# A nanobody against the helical face of GX532_01655

The helices of UPF0342 protein GX532_01655, from Bacillota, pose a mixed chemical problem. Methionine, isoleucine and aromatic side chains lie among glutamines and glutamates, so a binder has to cover nonpolar surface while accommodating the polar groups beside it.

Target sequence: MIYDQAHKLARAIRASSEYRDLKAAQKQLEKNEESQKVLHDFQAKQFEIQTLQMLGQEVSLEKKEEFEKMSEVLQFHPTVQDYLQAEYRMIKIMGDIQKIITDALGLDRFEVEE

Starting nanobody: QVQLVESGGGLVQAGGSLRLSCAASGYTFGILNVGWYRQAPGKERELVAGIRVLSGITYYADSVKGRFTISRDNAKNTVYLQMNSLKPEDTAVYYCAAVVLFEGDTAYWGQGTQVTVSS

Backbone model:
Amino acid sequence: MIYDQAHKLARAIRASSEYRDLKAAQKQLEKNEESQKVLHDFQAKQFEIQTLQMLGQEVSLEKKEEFEKMSEVLQFHPTVQDYLQAEYRMIKIMGDIQKIITDALGLDRFEVEE
Amino acid sequence: QVQLVESGGGLVQAGGSLRLSCAASGYTFGILNVGWYRQAPGKERELVAGIRVLSGITYYADSVKGRFTISRDNAKNTVYLQMNSLKPEDTAVYYCAAVVLFEGDTAYWGQGTQVTVSS
């Protein structure tokens, strides 16, 4: 019974606008090598800045300004913008689902014996 | 809420290869990226390679470009770091970390695996 509900949830996710928009955006990116490079450079810079934050290191003003410039360039690349929005929305809906489950169980973390 | 377990470390001669694995379990929903980091004795932990989960876009530190390859096996919830042409300077404890897009940018770290490259 519980696994039947899990499968129903999986089908609902696949039918969602979040999933469909993500797949459509991925298709458009596959057709445009310039957009792929723009996305690559943008996400690589995000990774670098996020790493500094994770390690408690200062993000320099220079790096912040460079990232802001990259973000502004995105307005000229609607294929990349569409993908980034779809990626965020997909991650968010999955996180929201996880939170619903976690809240219902009252678990902060899983610590069951394996 | 995400548990990460590294494996594949060991002792290898310079010029050799190792393949590290980072197995994820628990609540893996919302993982944005997975990265491999390393910390040599007396040095700060540094990013070596990373992969953005949905896009598949990879990042490499300049010191490892062309020698290391990060990849993901979706069926196993595992991220790999293939390390080729190893140098003594690559000696470090290697950690994987996952960033999760829940309530901020929460990072979950593995316990680390030792890589030692002898000359």

Every structure and binding effect described here is computed, not measured. Residues are numbered sequentially along each chain, without an antibody numbering scheme, and CDR1 to CDR3 are the nanobody's binding loops. Each mutant carries substitutions in the nanobody and is compared with the baseline, the best design up to that point.

## The loops and their helical contacts

What does p.Tyr27Ser/p.Gly35Asp do to CDR1? Tyr27 only grazes target Gln98 and Leu107, and Gly35 lies lightly against target Phe47. The mutant scores far below the baseline and has no reliable docked position. Losing the ring may unsettle the loop, or aspartate may bury a charge where there was no side chain.

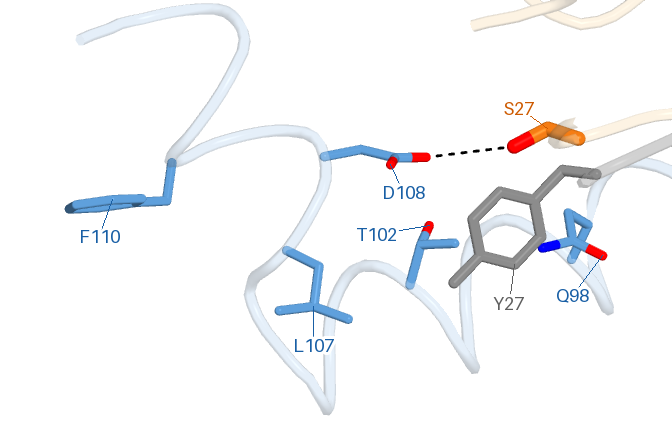
The p.Tyr27Ser site near target Gln98, Thr102 and Leu107, with the old side chain gray, the new one orange and target residues blue. Dashes in these pictures mark polar contacts in a single prediction; the discussion ignores those that don't recur across predictions.

How does p.Tyr27His/p.Leu54Glu fare? It changes the same tyrosine along with CDR2's Leu54, which rests on target Glu87, Met90 and Ile91. The pair is predicted to be strongly deleterious, and the complex cannot be modelled with confidence. A carboxylate plausibly suits neither the two nonpolar neighbors nor the acidic one, though histidine may share the blame.

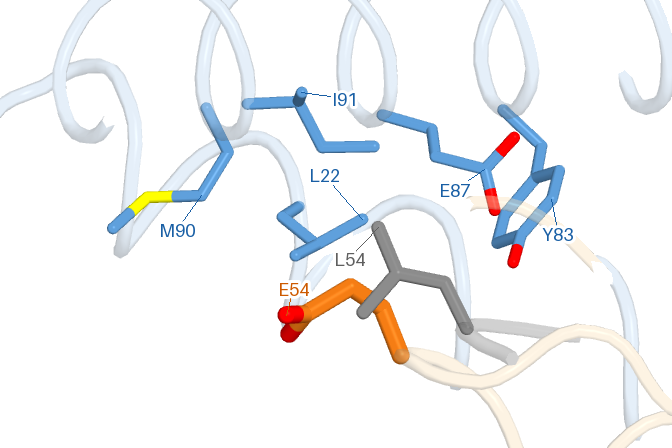
The p.Leu54Glu site with target Glu87, Met90 and Ile91.

What follows from p.Ser55Phe/p.Leu101His? Ser55 touches target Tyr83 and hydrogen-bonds to it through its own backbone, while CDR3's Leu101 covers target Tyr88 and Ile91. This mutant comes out behind in the prediction, again with an uncertain placement. Phenylalanine may crowd the serine's site, and histidine is a more polar partner for Ile91.

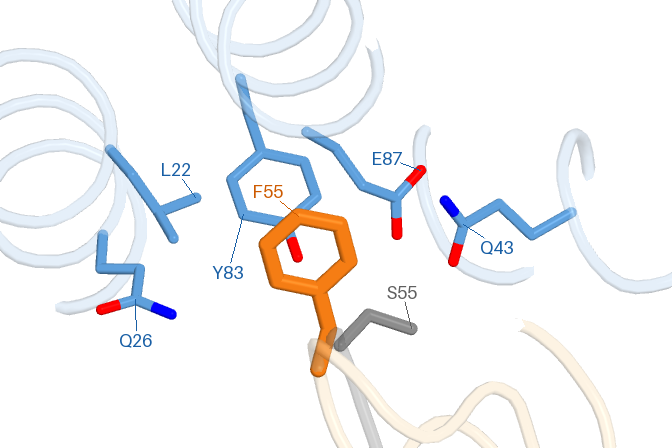
The p.Ser55Phe site with target Gln43, Tyr83 and Glu87, the mutant laid onto the baseline's pose.

Does p.Val99Phe/p.Phe102Tyr change the fit of CDR3? Val99 contacts target Gln50 and Met54, and Phe102 lies over target Gly95. The pair is predicted to be neutral, so the baseline stays. Both keep their partners and Tyr102 adds a hydrogen bond to the Gly95 backbone, but the nanobody's Thr58 loses its backbone bond to target His40, perhaps offsetting the gain.

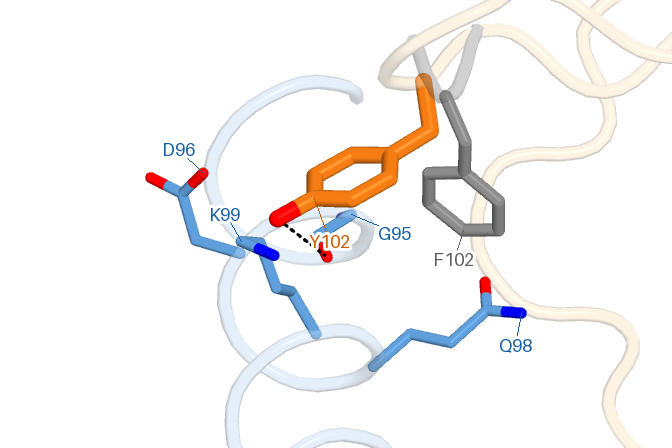
The p.Phe102Tyr site with target Gly95, Gln98 and Lys99.

What is the effect of p.Tyr27His/p.Arg52Asp? Tyr27 has only its light contacts, whereas Arg52 in CDR2 leans on target Gln43 and Glu87, hydrogen-bonds to Gln46 and forms a salt bridge with Glu87. The combination is computed to be highly unfavorable, and no dependable pose emerges. Aspartate probably turns attraction to Glu87 into repulsion, but His27 also appeared in an earlier large loss and may contribute.

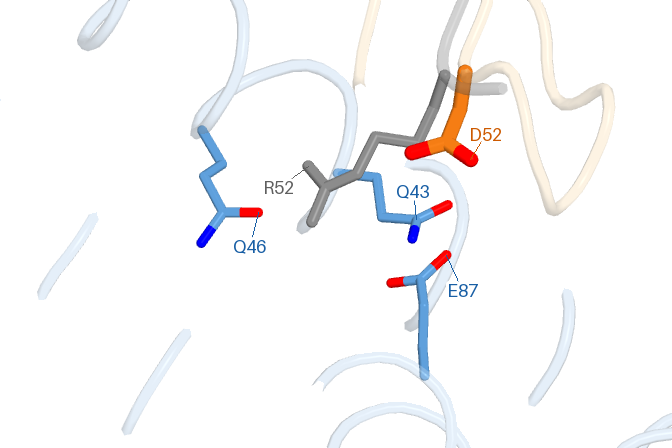
The p.Arg52Asp site with target Gln43, Gln46 and Glu87.

## The surfaces around target Gln98 and Phe47

Where does p.Phe29Leu/p.Tyr59Trp lead? Phe29 in CDR1 sits against target Met94 and Gln98, and Tyr59 in CDR2 against target Ala44. The mutant scores above the baseline and replaces it. Leu29 keeps both contacts and adds a backbone hydrogen bond to Gln98, Trp59 reaches from Ala44 to target Glu48, and the nanobody's Tyr27 now meets target Thr102. A better-seated CDR1 and a broader ring could each help.

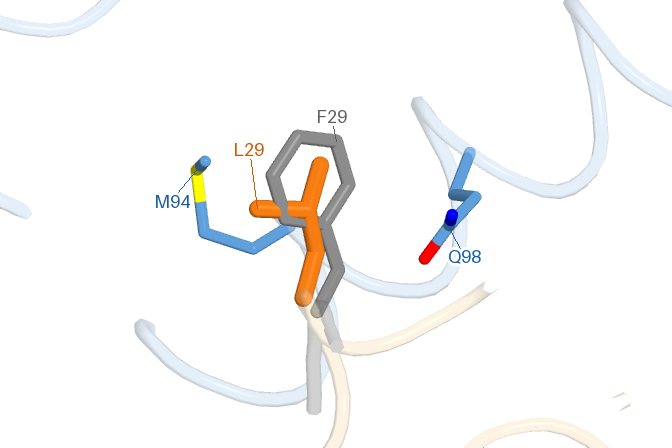
The p.Phe29Leu site with target Met94 and Gln98.

What happens with p.Arg52Tyr/p.Val99Leu? Arg52 has its salt bridge to target Glu87 and contacts with Gln43 and Gln46; Val99 touches target Gln50 and Met54. The pair is predicted to be beneficial and becomes the baseline. Tyr52 gives up the salt bridge but lies against target Gln43 and Phe47, hydrogen-bonding to Gln46 and the Gln43 backbone. Leu99 keeps only Gln50, while the nanobody's Tyr27 and Leu32 gain target Lys99 and Glu87, respectively. Tyrosine's mix of ring and hydroxyl is a plausible cause, though it is not tested alone.

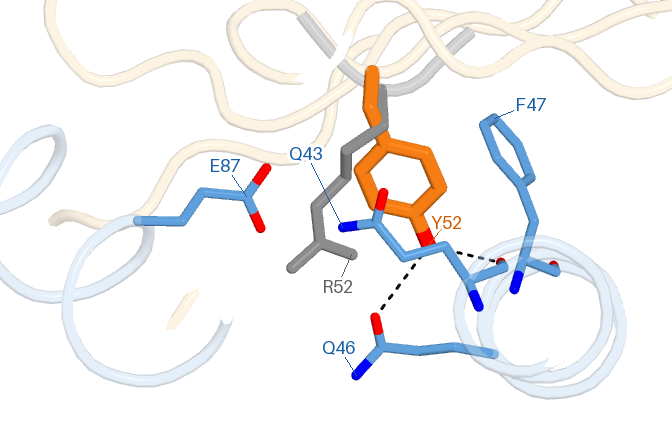
The p.Arg52Tyr site with target Gln43, Gln46, Phe47 and Glu87.

How does CDR1 respond to p.Leu29Ser/p.Ile31Asn? Leu29 engages target Met94 and Gln98, while Ile31 just brushes target Ile91. The mutant comes out far behind in the prediction. Asn31 remains marginal, and Ser29 has no lasting contact. The nanobody's Gly26 also loses a backbone bond to Gln98, and Tyr27 leaves target Lys99 and Thr102. Serine may be too short to anchor the loop, or Ile31 may support its shape.

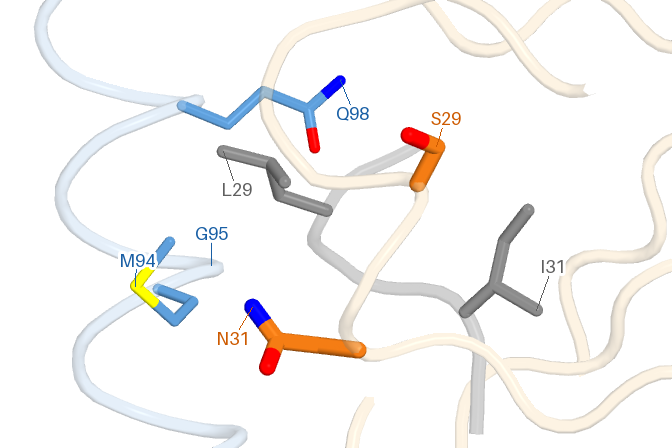
The p.Leu29Ser/p.Ile31Asn sites with target Met94, Gly95 and Gln98.

What difference does p.Tyr52Phe/p.Asp105Glu make? Tyr52 touches target Phe47 and hydrogen-bonds to Gln46 and the Gln43 backbone; CDR3's Asp105 hydrogen-bonds to target Tyr88. The change is computed to be unfavorable. Phe52 keeps the packing but neither bond, Glu105 merely skims target Gln50, and the nanobody's Tyr27 leaves target Lys99. Lost hydrogen bonds at either substituted site could explain the decline.

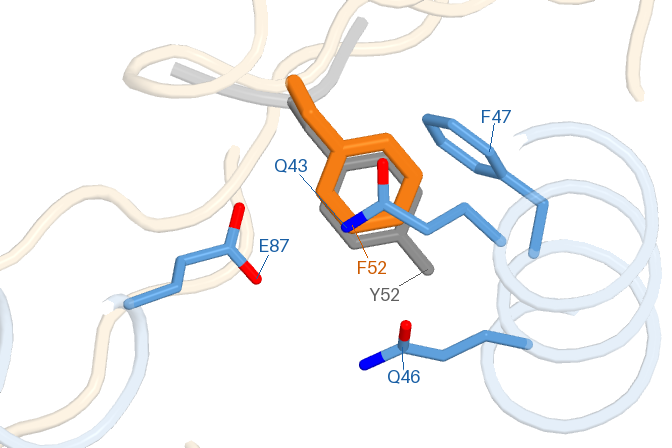
The p.Tyr52Phe site with target Gln43, Gln46 and Phe47.

What about p.Tyr52Thr/p.Leu101Lys? Tyr52 engages target Gln43, Gln46 and Phe47, and Leu101 covers target Tyr88 and Ile91. The mutant scores far below the baseline. Thr52 scarcely reaches Gln43, and Lys101 finds no stable partner. Threonine's hydroxyl is probably too close to the backbone to stand in for tyrosine's, and lysine brings charge to a largely nonpolar patch.

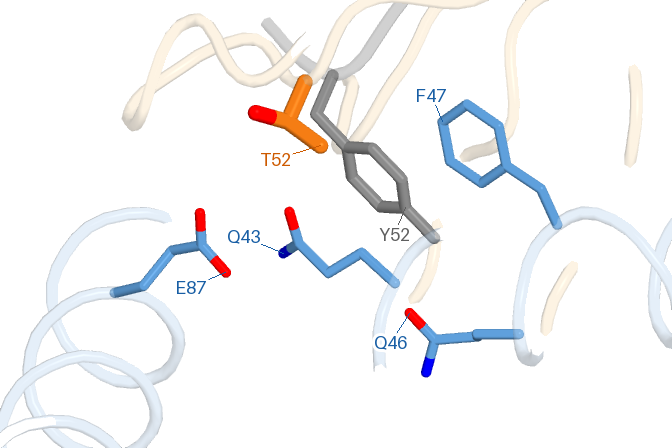
The p.Tyr52Thr site with target Gln43, Gln46 and Phe47.

## The helix bearing target Ile91 and the contacts near His40

How do the polar side chains of p.Leu29Gln/p.Leu32Lys perform? Leu29 contacts target Met94 and Gln98, and Leu32 contacts target Glu87 and Ile91. The mutant comes out ahead in the prediction and is the new baseline. Gln29 preserves both contacts and the backbone bond to Gln98, suggesting that reach matters more here than hydrophobicity. Lys32 packs only against Ile91, with no salt bridge to Glu87, so these contacts do not explain the gain.

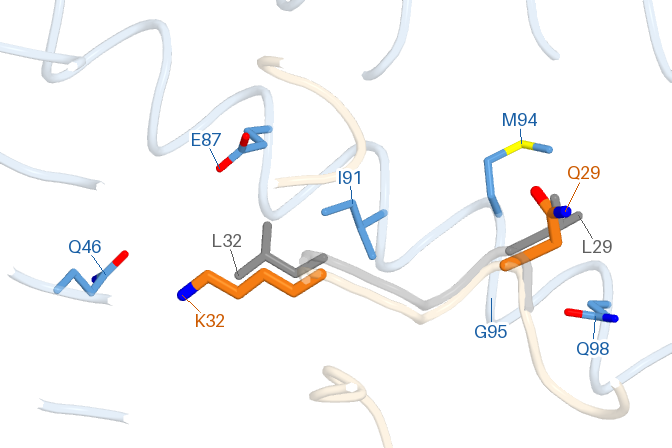
The p.Leu29Gln/p.Leu32Lys sites with target Glu87, Ile91, Met94 and Gln98.

What results from p.Gly30Leu/p.Ile57Glu? Gly30 in CDR1 grazes target Ile91, Gly95 and Gln98, and Ile57 in CDR2 rests on target Leu39, His40 and Gln43. The pair is predicted to be deleterious. Leu30 presses on Gly95, and Glu57 keeps Leu39 and His40, hydrogen-bonding to the latter. However, the Gln43 contact goes, as does one between the nanobody's Phe102 and target Lys99. The new bond may not repay placing a charge beside Leu39, or leucine may strain CDR1.

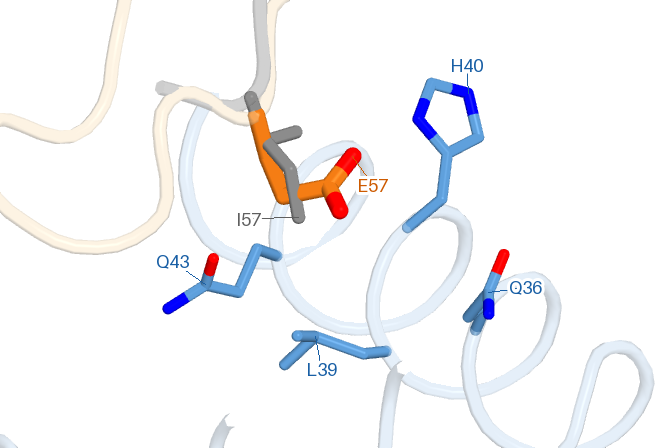
The p.Ile57Glu site with target Leu39, His40 and Gln43.

How does CDR2 take p.Tyr52Asn/p.Leu54Thr? Tyr52 engages target Gln43, Gln46 and Phe47, by now also bonding to the Phe47 backbone, and Leu54 spans target Glu87, Met90 and Ile91. The mutant scores below the baseline. Asn52 hydrogen-bonds to Glu87 instead, and Thr54 keeps only Glu87. Although the nanobody's Tyr37 gains target Leu55, the shorter side chains probably leave too much nonpolar surface uncovered.

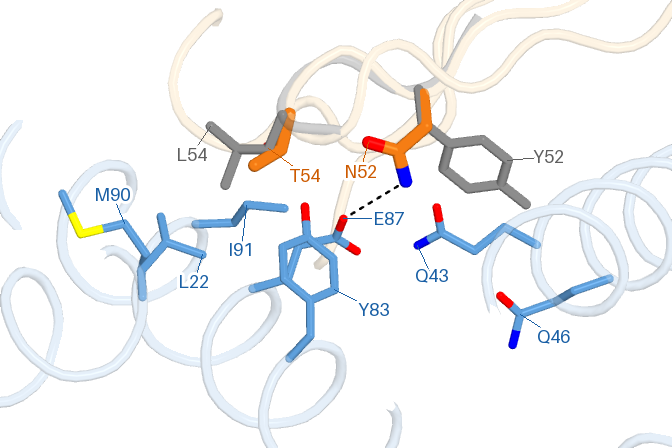
The p.Tyr52Asn/p.Leu54Thr sites with target Gln43, Gln46, Glu87, Met90 and Ile91.

Do the two hydroxyls of p.Gly30Ser/p.Phe102Tyr matter? Gly30 lightly touches target Ile91, Gly95 and Gln98, and Phe102 lies against target Lys99. The prediction is essentially neutral, and the baseline stands. Ser30 retains the faint contacts, while Tyr102 has no consistent partner. With tyrosine now in two neutral mutants, position 102 seems tolerant of either ring.

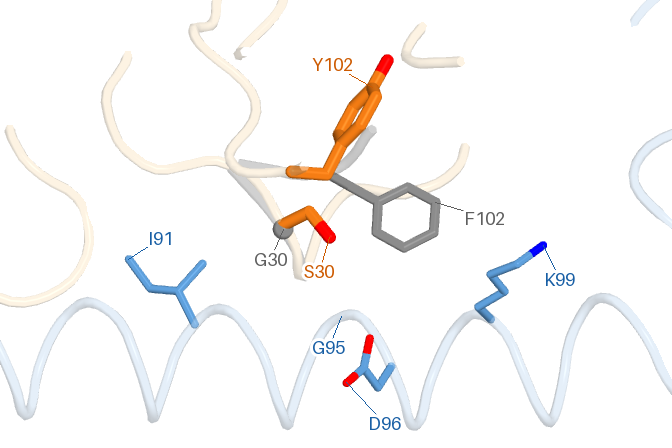
The p.Gly30Ser/p.Phe102Tyr sites with target Ile91, Gly95 and Lys99.

What does p.Tyr27Thr/p.Ile31Leu bring? In this baseline Tyr27 lies on target Gly95 and Gln98 and hydrogen-bonds to the Gly95 backbone, while Ile31 hardly meets target Ile91. The pair is computed to be strongly unfavorable. Thr27 retains only Gln98, and Leu31 stays peripheral. Threonine likely cannot span the distance to Gly95, although altered branching at position 31 could also disturb the loop.

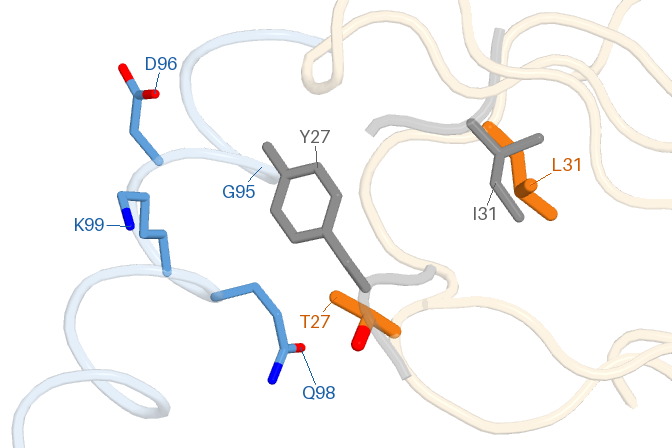
The p.Tyr27Thr/p.Ile31Leu sites with target Gly95, Gln98 and Lys99.

How does p.Gly26Gln/p.Leu101Met compare? The backbone of Gly26 hydrogen-bonds to target Gln98, and Leu101 covers target Tyr88 and Ile91. This mutant comes out behind in the prediction. Met101 keeps both partners, but Gln26 has no persistent contact. The bond may need a backbone shape that glycine adopts more easily, though methionine's flexibility could carry a cost too.

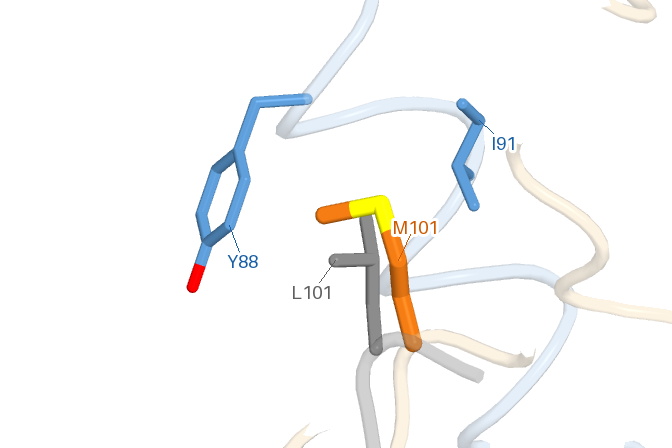
The p.Leu101Met site with target Tyr88 and Ile91.

## The interface as a whole

The best design carries p.Phe29Gln/p.Leu32Lys/p.Arg52Tyr/p.Tyr59Trp/p.Val99Leu. It scores far above the starting nanobody, and its interface is predicted with confidence.

Final nanobody: QVQLVESGGGLVQAGGSLRLSCAASGYTQGIKNVGWYRQAPGKERELVAGIYVLSGITWYADSVKGRFTISRDNAKNTVYLQMNSLKPEDTAVYYCAALVLFEGDTAYWGQGTQVTVSS

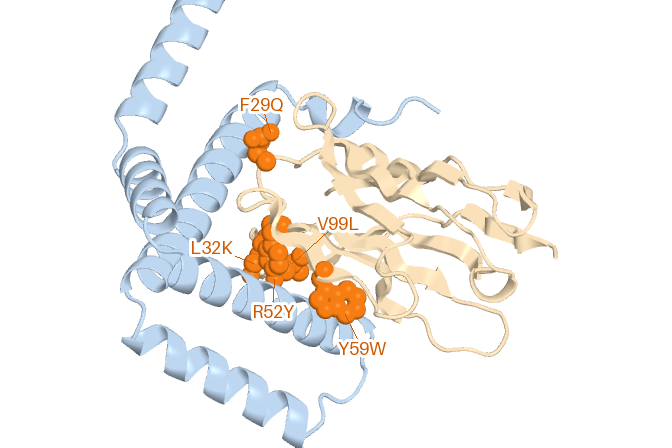
The whole final complex, with the target pale blue, the nanobody pale orange and side chains that differ from the start as orange spheres.

Because substitutions come in pairs, individual preferences are inferences. In CDR1, the predictions favor Gly26, Tyr27 reaching target Gly95, and a side chain at 29 long enough to meet target Met94, with the loop's backbone hydrogen-bonding to target Gln98. Lys32 is accommodated against target Ile91.

In CDR2, they favor tyrosine at 52, offering a ring to target Phe47 and a hydroxyl to the polar groups nearby, and tryptophan at 59, covering target Ala44 and hydrogen-bonding to Glu48. A small Ser55 fits beside target Tyr83. Branched nonpolar side chains suit the other patches: Leu54 on target Met90 and Ile91, Ile57 on target Leu39, and CDR3's Leu101 on target Tyr88 and Ile91. Leu99 rests on target Gln50. The nanobody's Asn33, Tyr37, Glu44, Arg45, Leu47, Ala107 and Trp109 also hold the target from Phe47 to Gln57, but are never varied.

The predictions argue against short side chains at nanobody positions 27, 29 and 52, acidic ones at 52 or 54 near target Glu87, and charge at 57 or 101. They favor hydrogen bonds that come with the nonpolar packing intact.